# Editing a minibinder against a tRNA methyltransferase

The surface covered by this binder was mostly helical, with aromatic and aliphatic side chains set among polar ones and loops along its edges. It belonged to a tRNA methyltransferase from Vulcanibacillus modesticaldus, and the sequence shown may be only one domain of that protein.

Target sequence: MNSKLNPITRKFVNQRINTITPAELINLANQYHIPLSIEEAVNIIRILRKEKINIANKHQIMRLIKKIEKVVPPKTFKKIINLLKQF

Starting minibinder, 92 residues: SPETRALLRFFFHLSGPLPRDPRDRRRFLALLRAEAPTDPDARRLLRVIERLESPGNRIGPPERYRAARRALGMSDDELEAFLERLYERAFA

The predicted pose of the binder on its target:
């Protein structure tokens, strides 16, 4: 059971998530061996930009993950889910 | 939650240990300089940051995060907790 993210750090995390670019997403994903095409990264970012994201909102996050599943190949999505489970 | 922890980990790899905004960066560094005389971890982090920010150094934010982790001899969880406390103190 992890500690709740404090409000100050949450603010900075939210700012980053709401401004991340496709190039930054590709860079981050490559570090975890999840190569994304430019088109896949653009589609993911488009999903993330349709609303202001608050990482404390678990319902919002789960809904966004389901939308991301529809724009990446199944193998890529499995890698994303497996990465999230490691944390 | 596992999702929240993953996002925090991604945040530090995406941004490195320092805030992106120059004003926030200055506030964070001011805190580190104030803490360094009495906190060995703050002193080590400050020295790593000064090296990483020197002209000619071109490593990106994920490498900067990992360099900080290595310099402090911390796990990801320990470094994240340390950085969270510093952010809270710098920006509260």
């Amino acid at each position: 059971m992890n500690s709740k993210l404090n409000p100050i750090t949450r603010k900075f995390v939210n700012q980053r998530i709401n401004t991340i670019t496709p190039a930054e997403l590709i860079n981050l994903a490559n570090q975890y061996h999840i190569p994304l095409s430019i088109e896949e990264a653009v589609n993911i970012i488009r999903i993330l930009r349709k609303e202001k994201i608050n990482i404390a909102n678990k319902h919002q996050i789960m809904r966004l993950i389901k939308k991301i599943e529809k724009v990446v190949p199944p193998k890529t999505f499995k890698k994303i889910i497996n990465l999230l489970k490691q944390f | 939650s596992p999702e929240t922890r993953a996002l925090l980990r991604f945040f530090f790899h995406l941004s490195g240990p320092l805030p992106r905004d120059p004003r926030d960066r200055r506030r964070f560094l001011a805190l580190l300089r104030a803490e360094a005389p009495t906190d060995p971890d703050a002193r080590r982090l400050l020295r790593v940051i000064e090296r990483l920010e020197s002209p000619g150094n071109r490593i990106g934010p994920p490498e900067r995060y990992r360099a900080a982790r290595r310099a402090l001899g911390m796990s990801d969880d320990e470094l994240e907790a340390f950085l969270e406390r510093l952010y809270e103190r710098a920006f509260a």

All structures and binding outcomes here were computed, and none was measured.

At the start, the binder's first helix ran across the target, placing F10 among target L28, Y32, L83, L84 and F87, and F11 against target F12, V13 and R16. Its fifth helix met target N6, I8, T9 and F12. A script chose edits to the binder, and each candidate was compared with the running best, initially the starting design.

## R20→P

Per the model, R20→P probably lowered affinity for the target. In a binder loop, R20 had formed a salt bridge with target E24 while sitting close to the like charge of target R16. Proline removed both interactions and rested against target F12, Q15 and R16. Binder P19 also reached target F12, but binder T4, L7 and F10 lost contact with target L5, I55 and L84, respectively. These losses may have outweighed the relief of repulsion in this setting. The starting design stayed the running best.

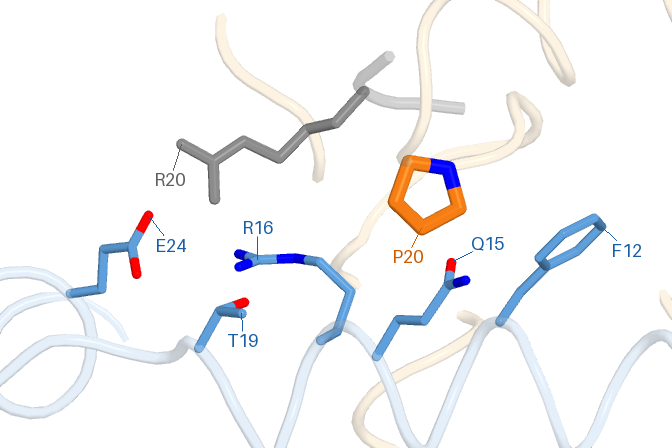
R20→P near target F12, Q15, R16 and E24, with the old side chain gray, the new one orange and target residues blue. The close-ups each come from a single predicted structure, whose polar contacts are dashed; the text goes by what most predictions agree on, which may be fewer bonds.

## S54→R

With S54→R in place, the binder was predicted to hold the target more tightly. Neither serine nor arginine at this loop position made steady contact with the target, so the contacts did not explain the gain. This candidate became the running best.

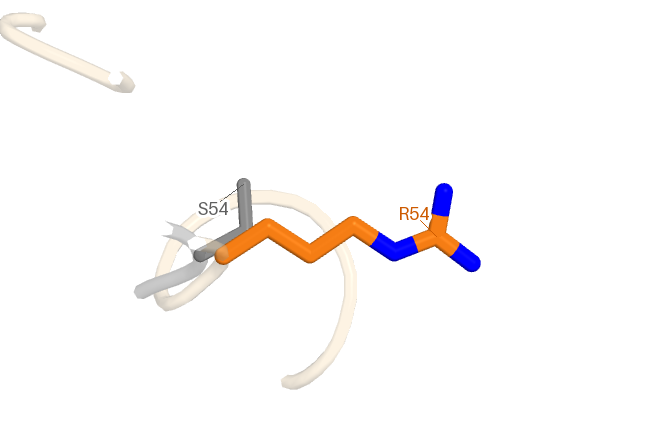
S54→R, with no target residue close enough to be drawn.

## E84→Q

Here is what E84→Q did in the prediction: it lowered affinity sharply. Binder E84, in the fifth helix, had hydrogen-bonded to target N6, including its backbone, and touched target T9. Glutamine keeps roughly the same shape without the charge, yet the candidate could not be placed on the target with confidence, leaving no new contacts to interpret. The edit was dropped.

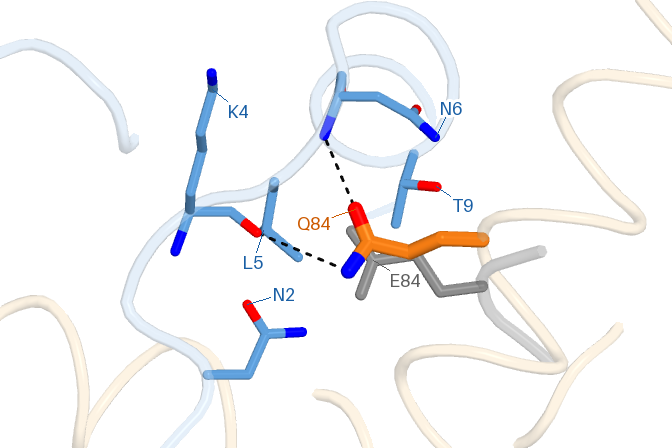
E84→Q near target L5, N6 and T9.

## E3→K/F91→L

The computed verdict on E3→K/F91→L was strongly unfavorable. Binder E3, in the first helix, had only grazed target I61, M62, I65 and L84, while F91, in the fifth, had lain against target F12. One edit reversed a charge and the other removed an aromatic ring. No reliable pose emerged, neither edit could be blamed alone, and the running best stood.

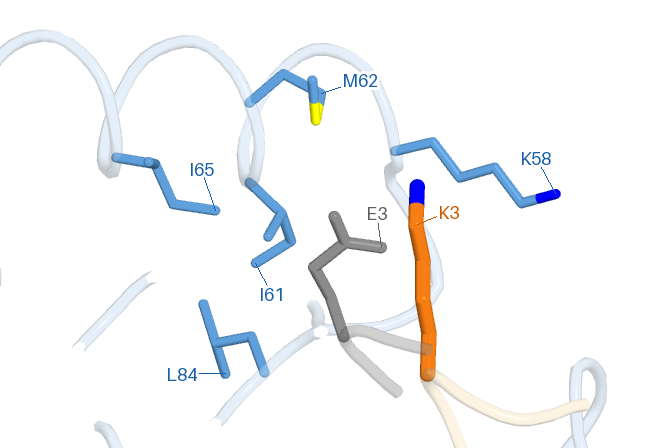
E3→K near target I61, M62, I65 and L84, with the variant laid onto the earlier design's pose.

## A6→I/F10→H

The model suggested that A6→I/F10→H greatly reduced affinity. In the binder's first helix, A6 had touched target F87, and F10 had sat in the hydrophobic group around target L28, Y32 and F87. A polar histidine plausibly suited that site poorly, though the bulkier isoleucine could also have interfered. The candidate found no convincing pose and was set aside.

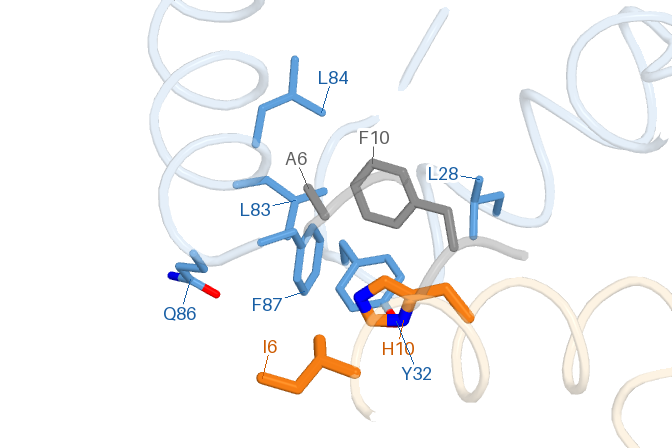
F10→H and A6→I near target L28, Y32, L83, L84 and F87.

## R5→S/D24→Y

Once R5→S/D24→Y was introduced, modelled binding became much looser. Binder R5 had lain along target F87 and hydrogen-bonded to its backbone, whereas the short serine made no steady contact. In the second helix, tyrosine kept D24's contact with target F12 and added a hydrogen bond to target K11. Binder L7 shifted from target I55 to N2 and L5, while binder F10 and E84 lost target L83 and T9, respectively. The new contacts apparently did not repay the losses, and neither edit was kept.

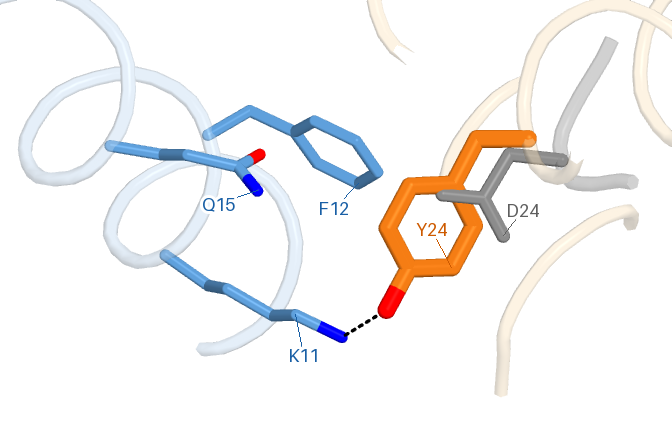
D24→Y near target K11, F12 and Q15.

## Y87→R

The predicted effect of Y87→R was a steep fall in affinity. Binder Y87, in the fifth helix, had rested against target F12. A flexible, charged arginine was probably a poor substitute for that ring, although the lack of a trustworthy pose left this an inference. Tyrosine stayed.

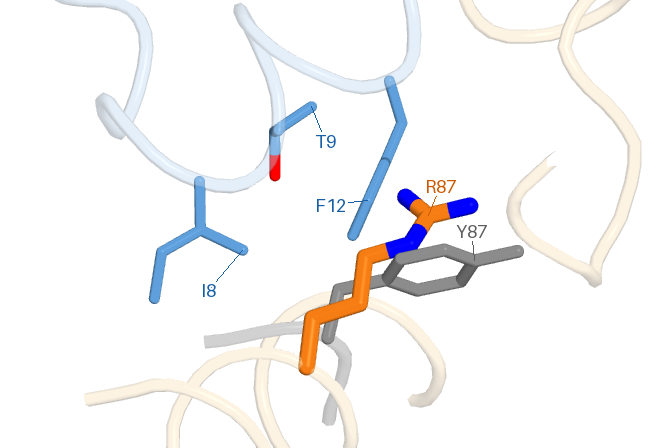
Y87→R near target I8, T9 and F12.

## E84→Y/F91→M

For binding to the target, E84→Y/F91→M was computed to be very unfavorable. These fifth-helix edits replaced the glutamate bonded to target N6 and the ring beside target F12, and no dependable pose resulted. Both candidates that changed binder F91 had now fared badly, but each carried a second edit. The running best was unchanged.

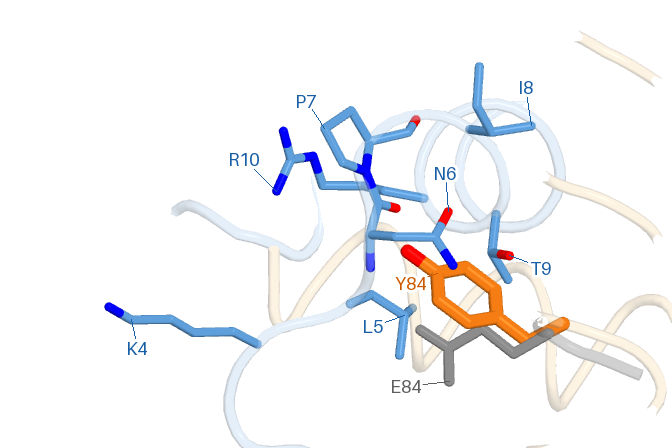
E84→Y near target N6, I8 and T9, with the variant laid onto the earlier design's pose.

## T4→P/R20→P

According to the model, T4→P/R20→P probably boosted affinity. Binder P4, near the start of the first helix, where proline is often tolerated, kept threonine's contact with target L5. In the running best, R20 had sat beside target R16 without its original salt bridge. P20 touched target F12 and R16 with no charge repulsion, and binder P19 joined it at F12. Binder R5 lost its hydrogen bond to target F87 but reached target S3.

Arginine may have had less to offer by this point. However, this candidate differed from the lone R20→P candidate by both T4→P and S54→R, so the credit could not be assigned. Both prolines entered the running best.

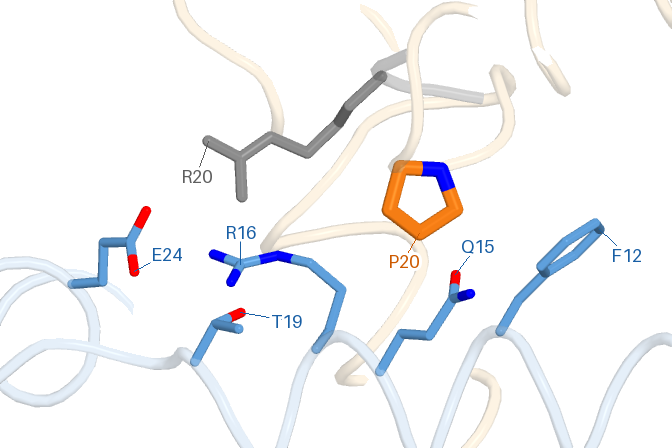
R20→P near target F12, Q15, R16 and E24.

## R9→A

Carrying R9→A, the binder was expected to bind far more loosely. R9, in its first helix, had leaned against target F87. Arginine's long side chain can cover an aromatic ring that alanine may not reach, which could explain why no credible pose was found. R9 was retained.

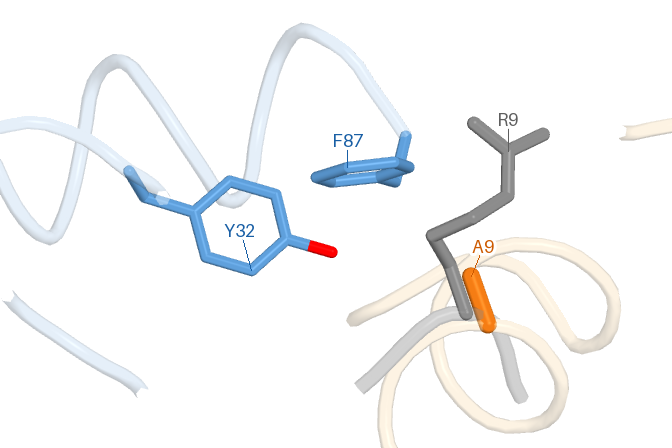
R9→A near target Y32 and F87.

## F10→Y/P19→D

What F10→Y/P19→D did to predicted affinity was to cut it severely. The edits added a hydroxyl to the binder ring seated by target L28, Y32 and F87, and put a charge on the loop residue touching target F12. Either could have disturbed a hydrophobic contact, but the pose was too uncertain to tell. Both were discarded.

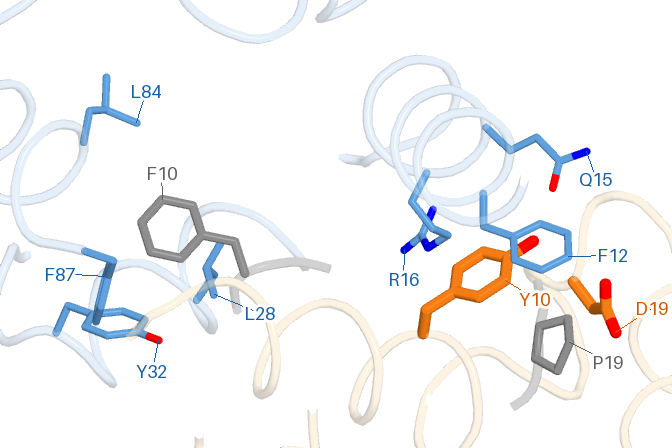
F10→Y and P19→D near target F12, L28, Y32 and F87, with the variant laid onto the earlier design's pose.

## L14→F

L14→F came out strongly unfavorable in the binding prediction. Binder L14, in the first helix, had fitted against target R16, I20, E24 and L28. Phenylalanine kept these contacts except for E24, while binder S15 lost its hydrogen bond to target R16, and binder R5 and A6 lost target S3 and L84. The larger ring may have nudged the helix out of place. Leucine remained.

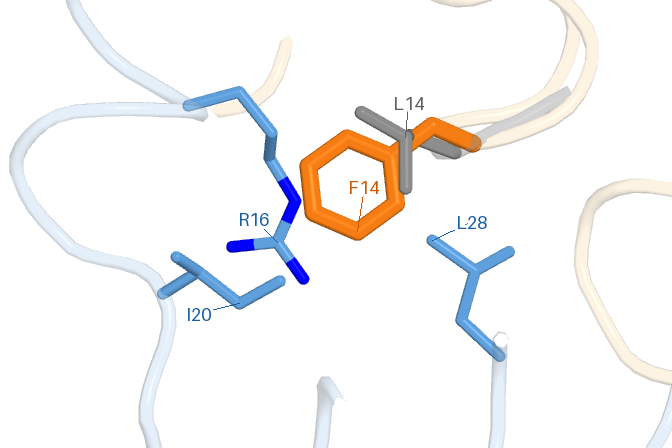
L14→F near target R16, I20 and L28, with the old binder laid onto the new pose.

## A6→I/E84→F

Per the model, A6→I/E84→F probably weakened binding a great deal. Binder I6 kept alanine's contact with target F87 but traded target L84 for L83. Binder F84 still touched target N6, yet all of that position's hydrogen bonds to it vanished, along with the contact to target T9. Binder L7 also moved from target I55 to L5 and T9. Losing the polar attachment was a plausible cause, though isoleucine's share was unknown. The candidate was rejected.

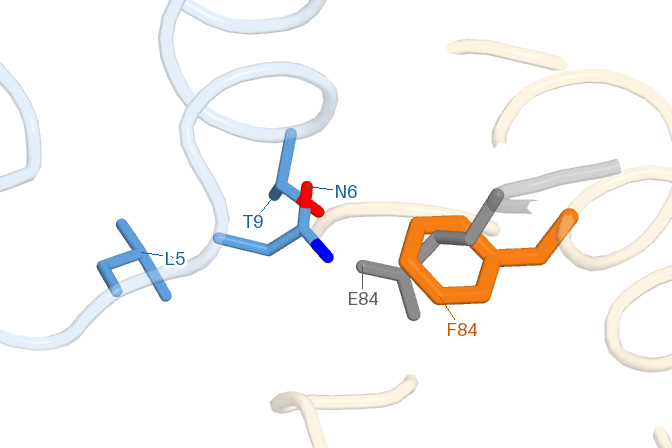
E84→F near target L5, N6 and T9.

## L8→M

After L8→M, the binder was predicted to grip the target much less tightly. Methionine touched target L5 and T9 from the first helix, just as leucine had, so those contacts did not explain the drop. Elsewhere, binder P4, A6 and L14 lost target L5, L84 and E24, respectively, while binder H13 and S15 gained contacts with target Y32 and R16. The branched leucine may have seated the helix better, and it stayed.

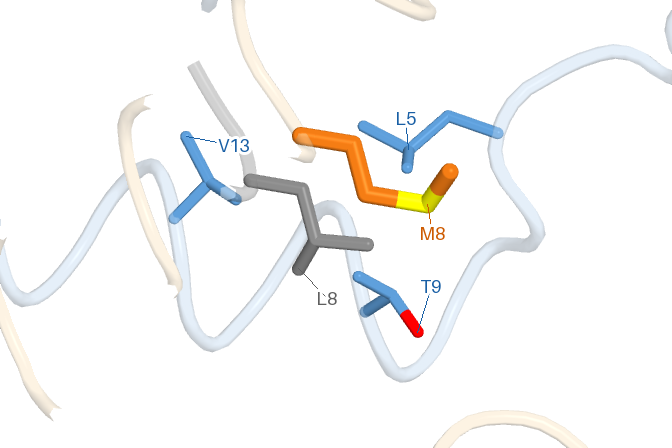
L8→M near target L5, T9 and V13.

## E84→Q, with P4 and P20 present

Here is what E84→Q did to this version of the binder: it raised predicted affinity. Glutamine preserved the hydrogen bonds to target N6 and added one to target T9, perhaps because an amide can donate as well as accept. Binder R5 regained its bond to the backbone of target F87, and binder Y87 reached target I8, although binder P4 and L8 lost target L5 and T9.

The same edit had fared very badly before the two prolines arrived, so its value appeared to depend on the surrounding design. This time it joined the running best.

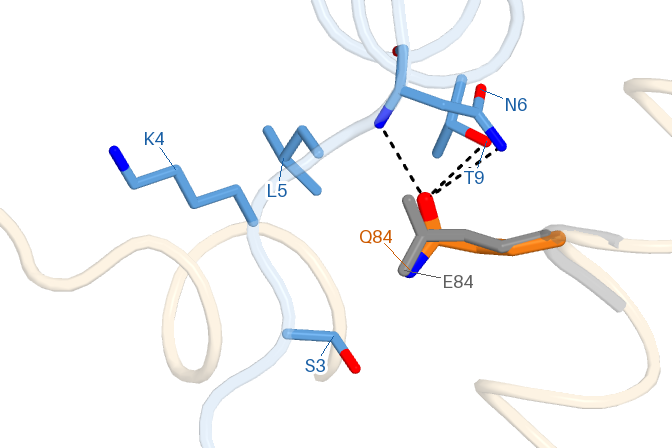
E84→Q near target L5, N6 and T9.

## D24→M/P62→H

The modelled result for D24→M/P62→H was heavily unfavorable. Binder M24 kept aspartate's contact with target F12, and H62, in the fourth helix, added a hydrogen bond to target Q31, which proline had merely touched. Meanwhile, binder L14, P19 and P20 lost target E24, F12 and R16, respectively. One new bond seemingly could not offset the poorer fit around the loop. Neither edit was carried forward.

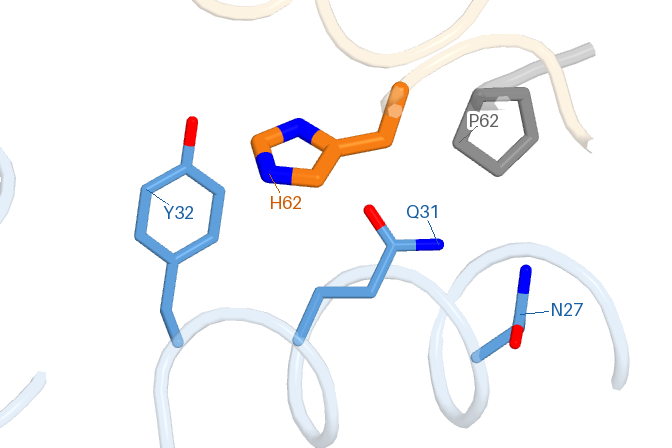
P62→H near target N27, Q31 and Y32.

## P2→S/P62→G

The model indicated that P2→S/P62→G probably increased affinity. At the tip of the binder's first helix, P2 had touched target I61, I65 and L84. Serine instead hydrogen-bonded to the backbone of target L84 and lay against K85, roles that binder E3 gave up. Binder G62 only brushed target Q31, while binder H13 gained hydrogen bonds to target Q31 and Y32, perhaps because glycine left more room. Binder Y87 reached target T9 as Q84 lost its bond there. Neither edit was tested alone, and both passed into the running best.

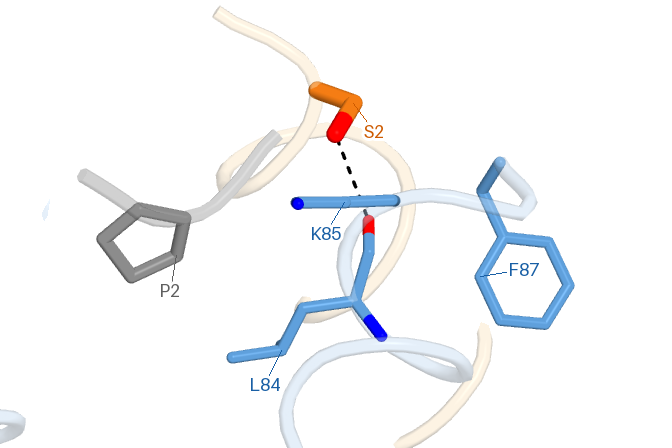
P2→S near target L84, K85 and F87, with the old binder laid onto the new pose.

## L7→R/Q84→Y

With L7→R/Q84→Y, computed binding became far looser. In the first helix, binder R7 gave up leucine's hydrophobic contact with target I55 and lay against target L5 and T9. Binder Y84 made a hydrogen bond to target N6, but the backbone-mediated bonds and the T9 contact disappeared. Binder S2, R5 and A6 also lost interactions with target L84 and F87. Despite a new salt bridge between binder D24 and target K11, the interface seemed to have slipped, and the candidate was not kept.

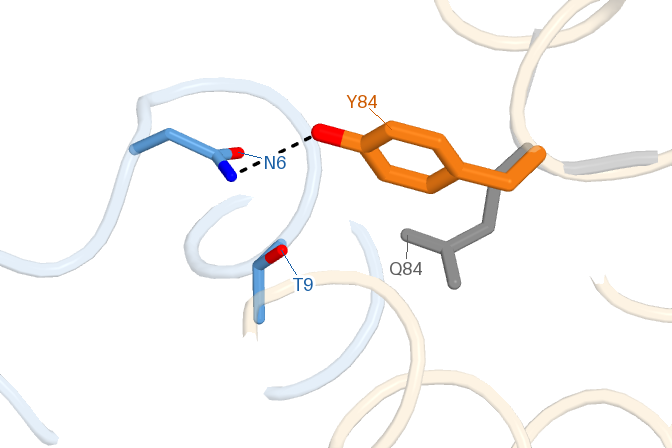
Q84→Y near target N6 and T9, with the old binder laid onto the new pose.

## The resulting design

The best design overall carried P2→S/T4→P/R20→P/S54→R/P62→G/E84→Q. It was predicted to bind far better than the starting design, with a confidently modelled interface.

Final sequence: SSEPRALLRFFFHLSGPLPPDPRDRRRFLALLRAEAPTDPDARRLLRVIERLERPGNRIGPGERYRAARRALGMSDDELEAFLQRLYERAFA

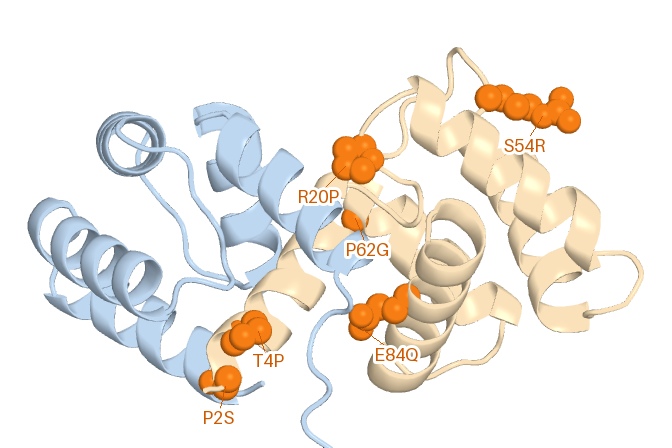
The whole final complex, with the target pale blue, the binder pale orange and side chains that differ from the start shown as orange spheres.

## What this target wants from a binder

The predictions favored a first helix with closely fitted hydrophobic side chains: binder F10 among target L28, Y32, L83, L84 and F87, binder F11 against target F12, V13 and R16, and leucines at binder positions 7, 8 and 14. They also favored the long side chain of binder R9 beside target F87. Around target F12, the best design placed aromatic Y87 and F91 and the loop prolines P19 and P20. Of all these binder positions, only 8, 9, 14 and 87 had single edits that argued directly for the original residue.

At the polar edges, the predictions favored glutamate or glutamine at binder position 84, depending on the background, to hydrogen-bond with target N6. The best design also bonded binder S2 to the backbone of target L84, binder H13 to target Q31 and Y32, and binder S15 to target R16.

On the binder, the predictions argued against phenylalanine at 14, methionine at 8, alanine at 9 and arginine at 87. Polar rings at 10, aromatics at 84 and non-aromatics at 91 also accompanied large predicted losses, though always alongside another edit. Above all, the predictions favored preserving the fit of the whole interface over adding an isolated hydrogen bond.